# Fitting an antibody to the response regulator domain of SKN7

A site that mixes exposed methionines and small nonpolar side chains with polar, charged loops poses a double problem: a binder must cover the greasy surface while compensating any polar groups it takes out of water. Here that site lies on the response regulator domain of the transcription factor SKN7 from *Chaetomium thermophilum*, and the binder is an antibody Fv. All structures and binding outcomes below are computed predictions, not measurements.

Target sequence: RVLLVEDDKTCARIGAKFLSTLDCGVDTAGDGLEAVERINQDSTRFDLIFMDIIMPNMDGVSATAMIRMVSPHVPIIAMTSNIRGEDINTYFQYGMNDVLAKPFTRDNMSRLLRRHL

Starting design: VH: EVQLVQSGAEVKKPGASVKVSCKASGYISPMVFIHWVRQAPGQGLEWIGGILLVPGPTFYRRKFQGRVTMTADTSTSTVYMELSSLRSEDTAVYYCARRDARYPEEVYWGQGTLVTVSS VL: DVQVTQSPSSLSASVGDRVTITCRSSESLTSSSGYSLLSWYLHKPGKAPQLLIYEGSKRVSGVPDRFSGSGSGTDFTLTISSLQPEDFATYYCQQRKIRTPTFGQGTKVEIK

Modelled complex:
Amino acid sequence: RVLLVEDDKTCARIGAKFLSTLDCGVDTAGDGLEAVERINQDSTRFDLIFMDIIMPNMDGVSATAMIRMVSPHVPIIAMTSNIRGEDINTYFQYGMNDVLAKPFTRDNMSRLLRRHL
Amino acid sequence: EVQLVQSGAEVKKPGASVKVSCKASGYISPMVFIHWVRQAPGQGLEWIGGILLVPGPTFYRRKFQGRVTMTADTSTSTVYMELSSLRSEDTAVYYCARRDARYPEEVYWGQGTLVTVSS
Amino acid sequence: DVQVTQSPSSLSASVGDRVTITCRSSESLTSSSGYSLLSWYLHKPGKAPQLLIYEGSKRVSGVPDRFSGSGSGTDFTLTISSLQPEDFATYYCQQRKIRTPTFGQGTKVEIK
Repeated sequence: RVLLVEDDKTCARIGAKFLSTLDCGVDTAGDGLEAVERINQDSTRFDLIFMDIIMPNMDGVSATAMIRMVSPHVPIIAMTSNIRGEDINTYFQYGMNDVLAKPFTRDNMSRLLRRHL
Repeated sequence: EVQLVQSGAEVKKPGASVKVSCKASGYISPMVFIHWVRQAPGQGLEWIGGILLVPGPTFYRRKFQGRVTMTADTSTSTVYMELSSLRSEDTAVYYCARRDARYPEEVYWGQGTLVTVSS
Repeated sequence: DVQVTQSPSSLSASVGDRVTITCRSSESLTSSSGYSLLSWYLHKPGKAPQLLIYEGSKRVSGVPDRFSGSGSGTDFTLTISSLQPEDFATYYCQQRKIRTPTFGQGTKVEIK
């Protein structure tokens, strides 16, 4: 089961469709706060999280910290349009495990699923 | 060398407030949490709440919501816990604890602060 | 809230004894990948609590191997294989499944 955290409803729909075609059960969250609350209900529910970095209410870095309080090992994949090396190292320092460039593709999502699952 | 140094003992009357400080040396990161735990005489450990050091979201145990406030001053690496409307059952040793959310095996504790509430 | 309950509340033992403490949770603490969100602490009067076991069974670096954690789901056990003089203390389990962790009521291990 995969949690897709994305504030843009169109991107979320496309991402959920890609994950569905990859045989993933998918839940969506529209911001970091919603994602944190889903994990707080059951910290063991998800096998992988795709986390958008820039979101209203709670950004992806803060959400990751809150999630790591109760889910220390779940793979969290940062979703960002900025994939410079310096930024990537910062995401790893903040408890994320990998990066997915936006706009994302089915192939790129599949690769990350295979790498982390 | 992470060290947590707490403010000194306090004696308060019922209905007053107390503000305990916890200065945490060591690295600062968006993944660092400061938690507060207390132990009343003859009782077990009780978690009160916590704060994500940067940018400062807080979370409190329900029984303390409305009476507790946690704040952080990242420029001095100091976290504060203020407990209001004190009662005699709030008499306890209060500990701060520092965790990095990435490392579940690591926790660092302050020395404890005795707060006594008596009329 | 997730509640955890320890048994026994206290026990008396001699140096060299095997000691077993149990912790029961109101909800399962074990992830689908098999790790458990339960910790064990040691606490002596006048000192800060000390983390011994995290994630159900993992020993913190520097903690003697006479301490072991086991169990899954709702039932967990801390075992001290051969009690030493420094092990007389109060032991607490703590769930970390939700962001409001809770401690058990404690188990005081006293010298017989």

Numbering runs sequentially along each chain, without an antibody numbering scheme. Binder residues are labeled heavy or light; unlabeled residues belong to the target. The starting design serves as the first lead.

## Round 1

The edits are light Leu37Phe + Ile98Gly + Arg99Glu. Light Leu37, in CDR-L1, rests against Val70 and Pro72. In CDR-L3, light Ile98 grazes Asn40 and Val70, while light Arg99 forms a salt bridge with Glu37 and contacts Asn40 and Met69.

The combination is predicted to diminish binding and is dropped. No reliable pose emerges, so repulsion between the new glutamate and Glu37 is only a possible cause.

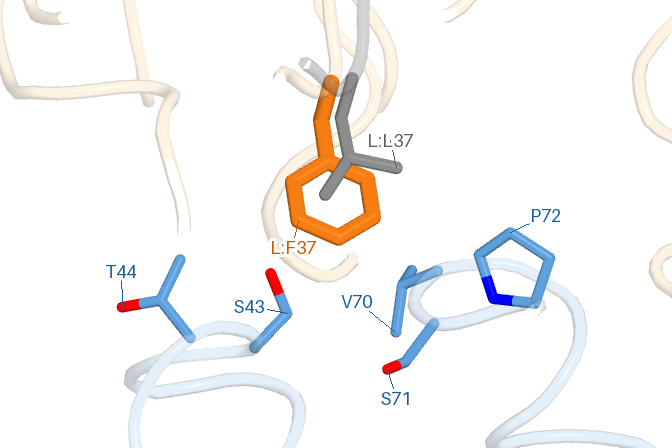
Light Leu37Phe near Val70 and Pro72, with the old side chain gray, the new one orange and target residues blue. Dashes in these pictures mark polar contacts in a single prediction; only those that persist from model to model count as bonds in the text.

## Round 2

Heavy Phe33Tyr adds a hydroxyl to a CDR-H1 ring that lies on the helical residues Ala65, Met66 and Met69.

Predicted binding diminishes, and the current lead stays. The variant cannot be placed confidently, but this nonpolar patch plausibly leaves the hydroxyl without a partner.

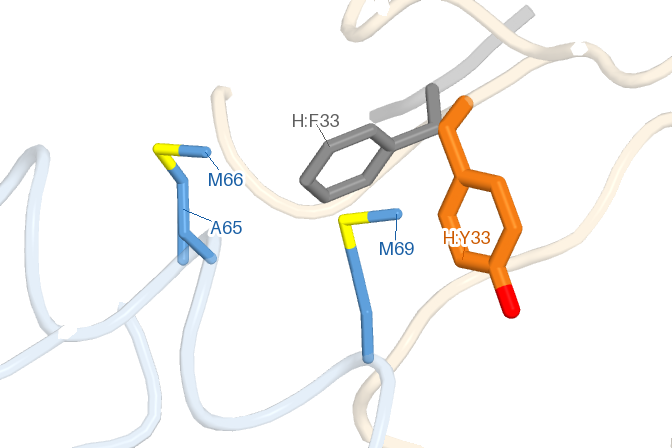
Heavy Phe33Tyr beside Ala65, Met66 and Met69.

## Round 3

Light Tyr35His + Glu55Ser alters two partners of one target loop. Light Tyr35 covers Pro72 and His73, and light Glu55, in CDR-L2, hydrogen-bonds to His73.

The pair is predicted to diminish binding and is discarded. Smaller side chains may fall short of the loop, though no dependable structure confirms this.

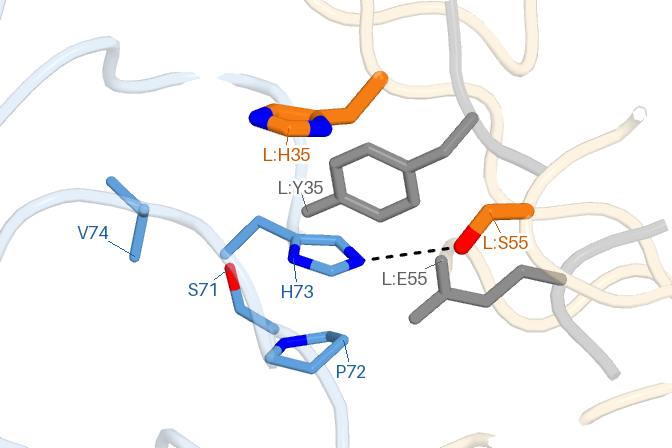
Light Tyr35His + Glu55Ser near Pro72 and His73.

## Round 4

Heavy Met31Leu + Pro55Leu accompanies light Lys97Arg. Heavy Met31 touches Ala65, Arg68 and Tyr94, heavy Pro55 brushes Ser62, and the backbone of light Lys97 hydrogen-bonds to Ser43.

Binding is expected to diminish, so the current lead stands. The pose is uncertain, and no single edit can be blamed.

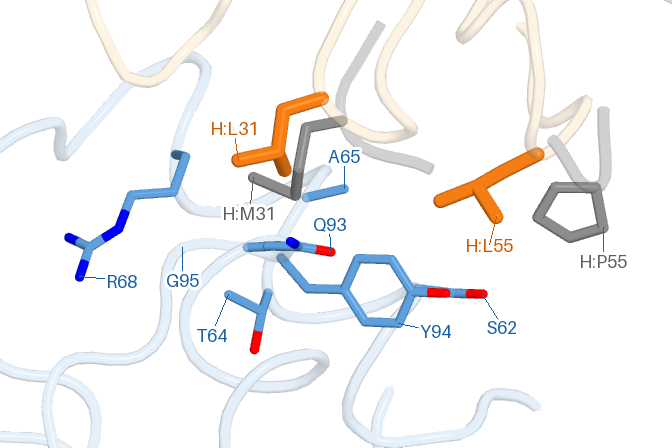
Heavy Met31Leu + Pro55Leu with Ser62, Ala65, Arg68 and Tyr94.

## Round 5

Light Arg99Leu replaces the side chain that pairs with Glu37 and lies against Asn40 and Met69.

This edit is predicted to boost binding greatly and enters the current lead. Leucine preserves the backbone hydrogen bond to Asn40 and settles against Asn40, Met66 and Val70. Covering this nonpolar surface probably repays more than the salt bridge, whose charges are costly to desolvate.

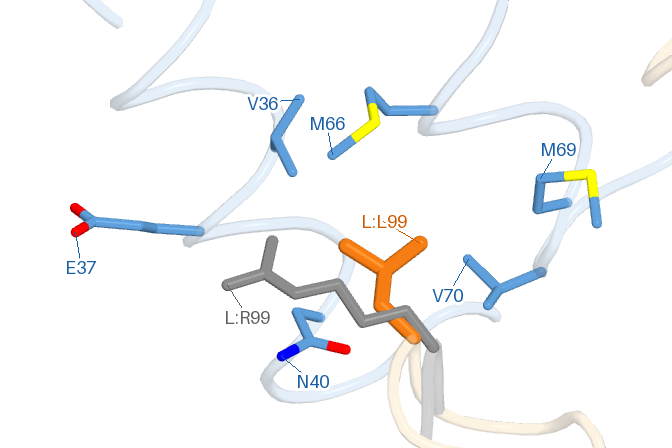
Light Arg99Leu among Glu37, Asn40, Met66 and Val70.

## Round 6

Heavy Val54Gly joins light Ser32Lys + Leu37Ser. Heavy Val54 has no consistent target contact, light Ser32 now only skims Asp47, and light Leu37 rests on Pro72.

Predicted binding is essentially unchanged, and the edits are not kept. Neither the glycine nor the lysine finds a steady partner, and light Ser37 merely grazes Ser43 and Val70. Opposing effects could be cancelling.

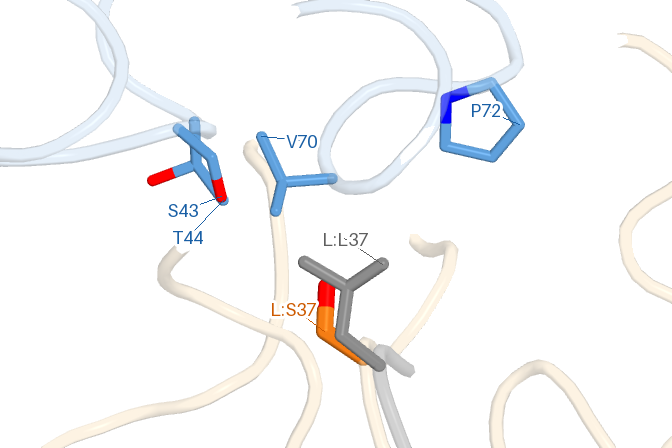
Light Leu37Ser near Ser43, Val70 and Pro72.

## Round 7

Heavy Pro55Thr + light Ser32Lys changes two residues in marginal contact with Ser62 and Asp47, respectively.

Together they are predicted to boost binding, and both carry forward. The threonine hydrogen-bonds to Ser62, while the lysine forms a salt bridge with Asp47 and a hydrogen bond to the Arg45 backbone. Either edit could supply the gain.

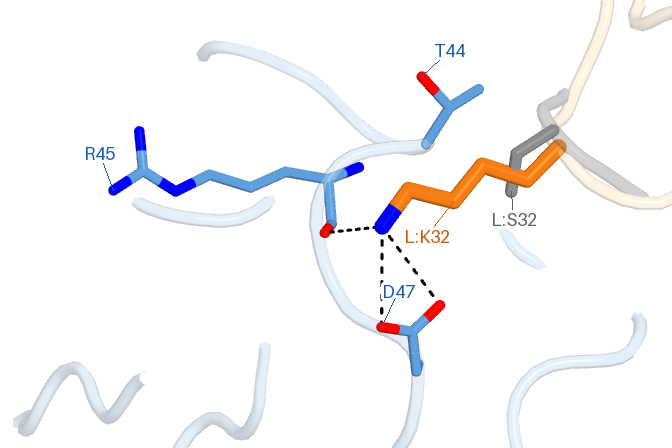
Light Ser32Lys beside Thr44, Arg45 and Asp47.

## Round 8

Light Leu37Ile moves the branch point of a side chain that touches Pro72.

Modelled binding diminishes, so leucine remains. Isoleucine only skims Ser43 and Val70, and light Lys32 loses its bond to Arg45. Branching near the backbone may disturb CDR-L1. Losing Pro72 is an incomplete explanation, since the round 6 variant tolerates that loss.

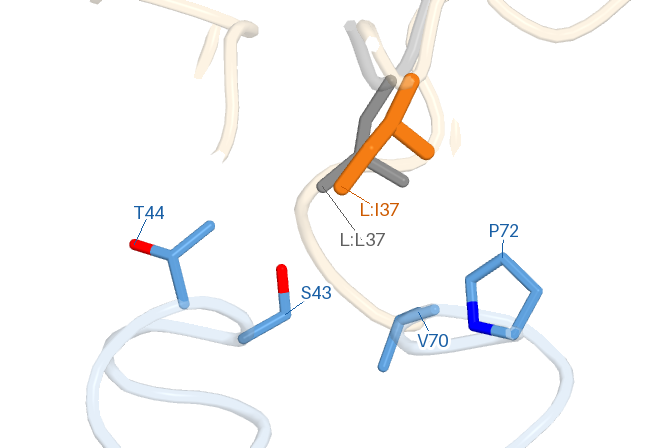
Light Leu37Ile near Ser43, Val70 and Pro72.

## Round 9

Heavy Leu52Tyr puts an aromatic ring where CDR-H2 meets Ser62 and Ala65.

The edit is predicted to diminish binding and is set aside. Tyrosine touches the same residues, but neighboring contacts rearrange: heavy Pro30 leaves Val61, and heavy Ala101 trades Ala65 for Arg68. The extra bulk may shift the heavy chain along the helix.

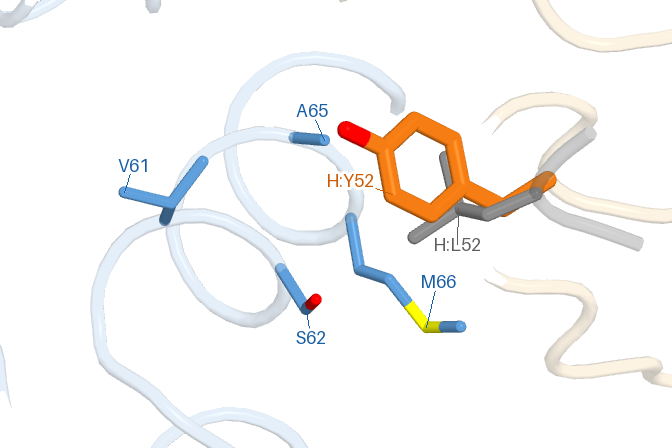
Heavy Leu52Tyr with Val61, Ser62 and Ala65.

## Round 10

Next comes heavy Ala101Phe + light Leu99Glu. The alanine, in CDR-H3, sits against Ala65; the leucine covers Asn40, Met66 and Val70.

Predicted binding diminishes sharply, and neither edit survives. No trustworthy pose results. Crowding by the ring and a negative charge near Glu37 are both plausible causes.

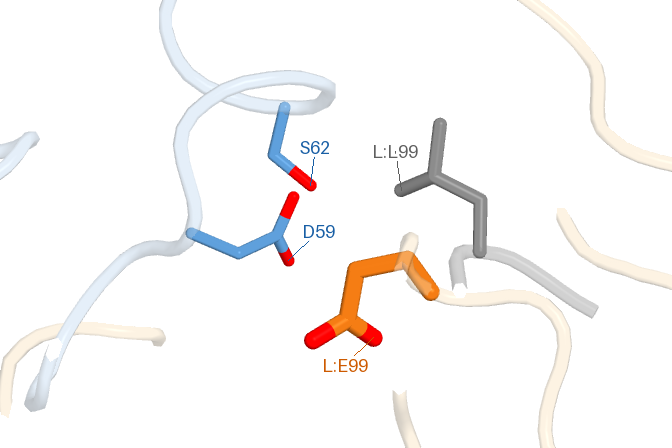
Light Leu99Glu with Asp59 and Ser62, the previous binder superimposed on the new pose.

## Round 11

Heavy Thr55Pro + Pro57Leu is combined with light Leu37Met. Beforehand, heavy Thr55 hydrogen-bonds to Ser62, heavy Pro57 touches Met58, and light Leu37 contacts Pro72.

The set is predicted to boost binding and becomes the current lead. Both heavy positions now make only glancing contact, whereas light Met37 spans Val70 and Pro72. Flexible methionine may fit this helix-loop junction well, although its effect is not isolated.

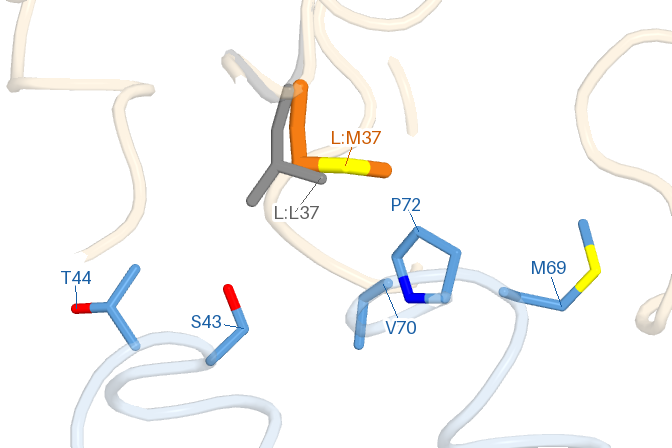
Light Leu37Met near Met69, Val70 and Pro72.

## Round 12

Heavy Leu57Pro + light Tyr35Lys replaces a leucine that brushes Met58 and Ser62 and a ring that covers Pro72 and His73.

Binding is predicted to diminish greatly, leaving the current lead in place. The proline regains Met58, but the lysine scarcely reaches His73. Because earlier leads carry heavy Pro57, loss of the ring is the likelier main cause.

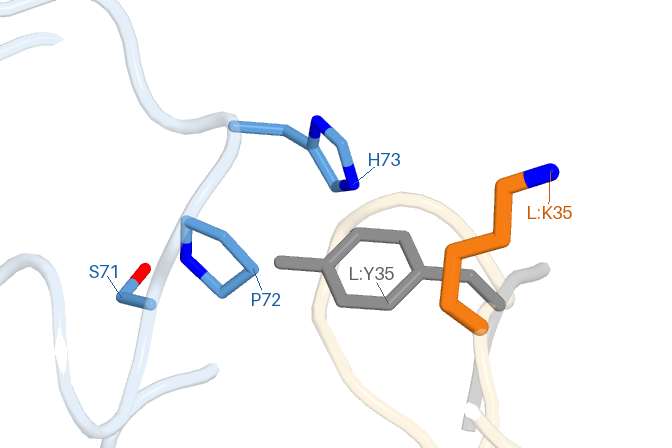
Light Tyr35Lys beside Ser71, Pro72 and His73.

## Round 13

Light Lys32Ser + Met37Leu + Leu99Arg restores the starting light chain. The outgoing lysine holds Arg45 and Asp47, the methionine touches Val70 and Pro72, and the leucine meets Asn40, Met66 and Val70.

Computed binding diminishes steeply, and the reversal is rejected. Light Leu37 keeps both contacts, but light Ser32 loses the polar bonds, and light Arg99 regains Glu37 at the expense of Met66 and Val70. This agrees with round 5.

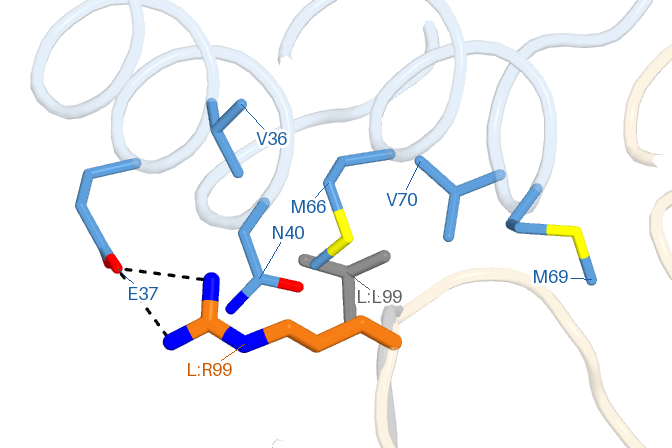
Light Leu99Arg among Glu37, Asn40, Met66 and Val70.

## Round 14

Heavy Arg102Leu accompanies light Met37Val + Lys97Arg. Heavy Arg102 hydrogen-bonds to the Gln93 backbone and touches Gly95, light Met37 spans Val70 and Pro72, and light Lys97 bonds through its backbone to Ser43.

These edits are predicted to diminish binding and are not adopted. Light Arg97 gains a salt bridge with Asp42 and a bond to the Gln41 backbone. However, heavy Leu102 loses Gln93, light Val37 loses Pro72, and light Lys32 loses its bonds to Arg45 and Asp47. The losses apparently outweigh the gains.

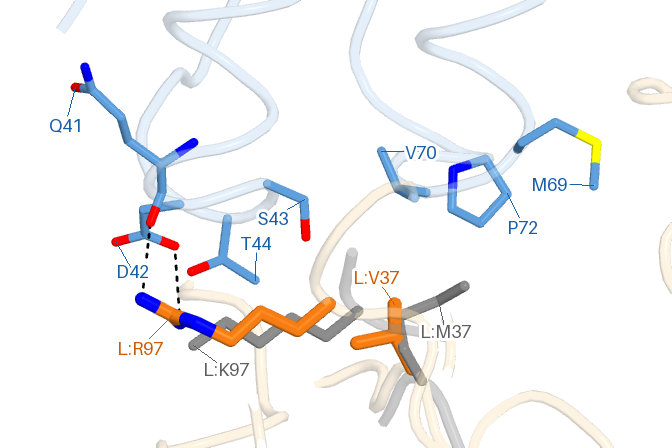
Light Lys97Arg + Met37Val with Gln41, Asp42, Ser43, Val70 and Pro72.

## What this target wants from a binder

The best design comes from round 11 and carries heavy Pro57Leu with light Ser32Lys + Leu37Met + Arg99Leu. Together, these edits are predicted to boost binding greatly over the start.

Final design: VH: EVQLVQSGAEVKKPGASVKVSCKASGYISPMVFIHWVRQAPGQGLEWIGGILLVPGLTFYRRKFQGRVTMTADTSTSTVYMELSSLRSEDTAVYYCARRDARYPEEVYWGQGTLVTVSS VL: DVQVTQSPSSLSASVGDRVTITCRSSESLTSKSGYSMLSWYLHKPGKAPQLLIYEGSKRVSGVPDRFSGSGSGTDFTLTISSLQPEDFATYYCQQRKILTPTFGQGTKVEIK

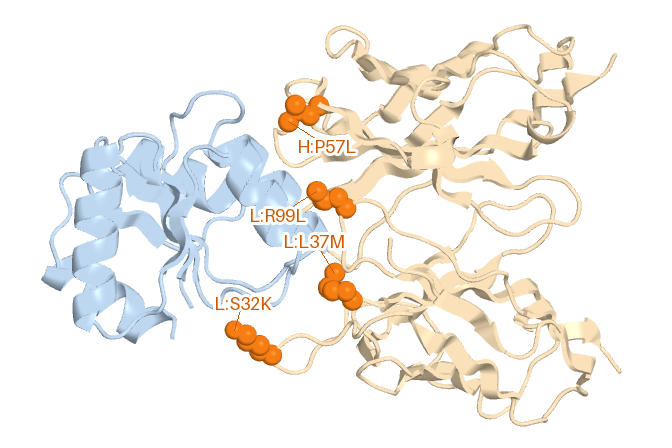
The final complex, with the target pale blue, the binder pale orange and side chains that differ from the start as orange spheres.

The predictions favor a nonpolar center. The clearest case is light Leu99 against Met66 and Val70, joined by heavy Met31, heavy Phe33 and heavy Leu52 around Ala65. Near Pro72, they favor aromatic light Tyr35 and, less certainly, flexible light Met37. At the rim, the favored design pairs light Lys32 with Asp47, light Glu55 with His73, and heavy Arg102 with the Gln93 backbone, though none of these is tested alone.

The predictions disfavor charge at light 99, tyrosine at heavy 33 or heavy 52, and β-branching at light 37. They also suggest that a new salt bridge is a poor trade when it costs nonpolar packing.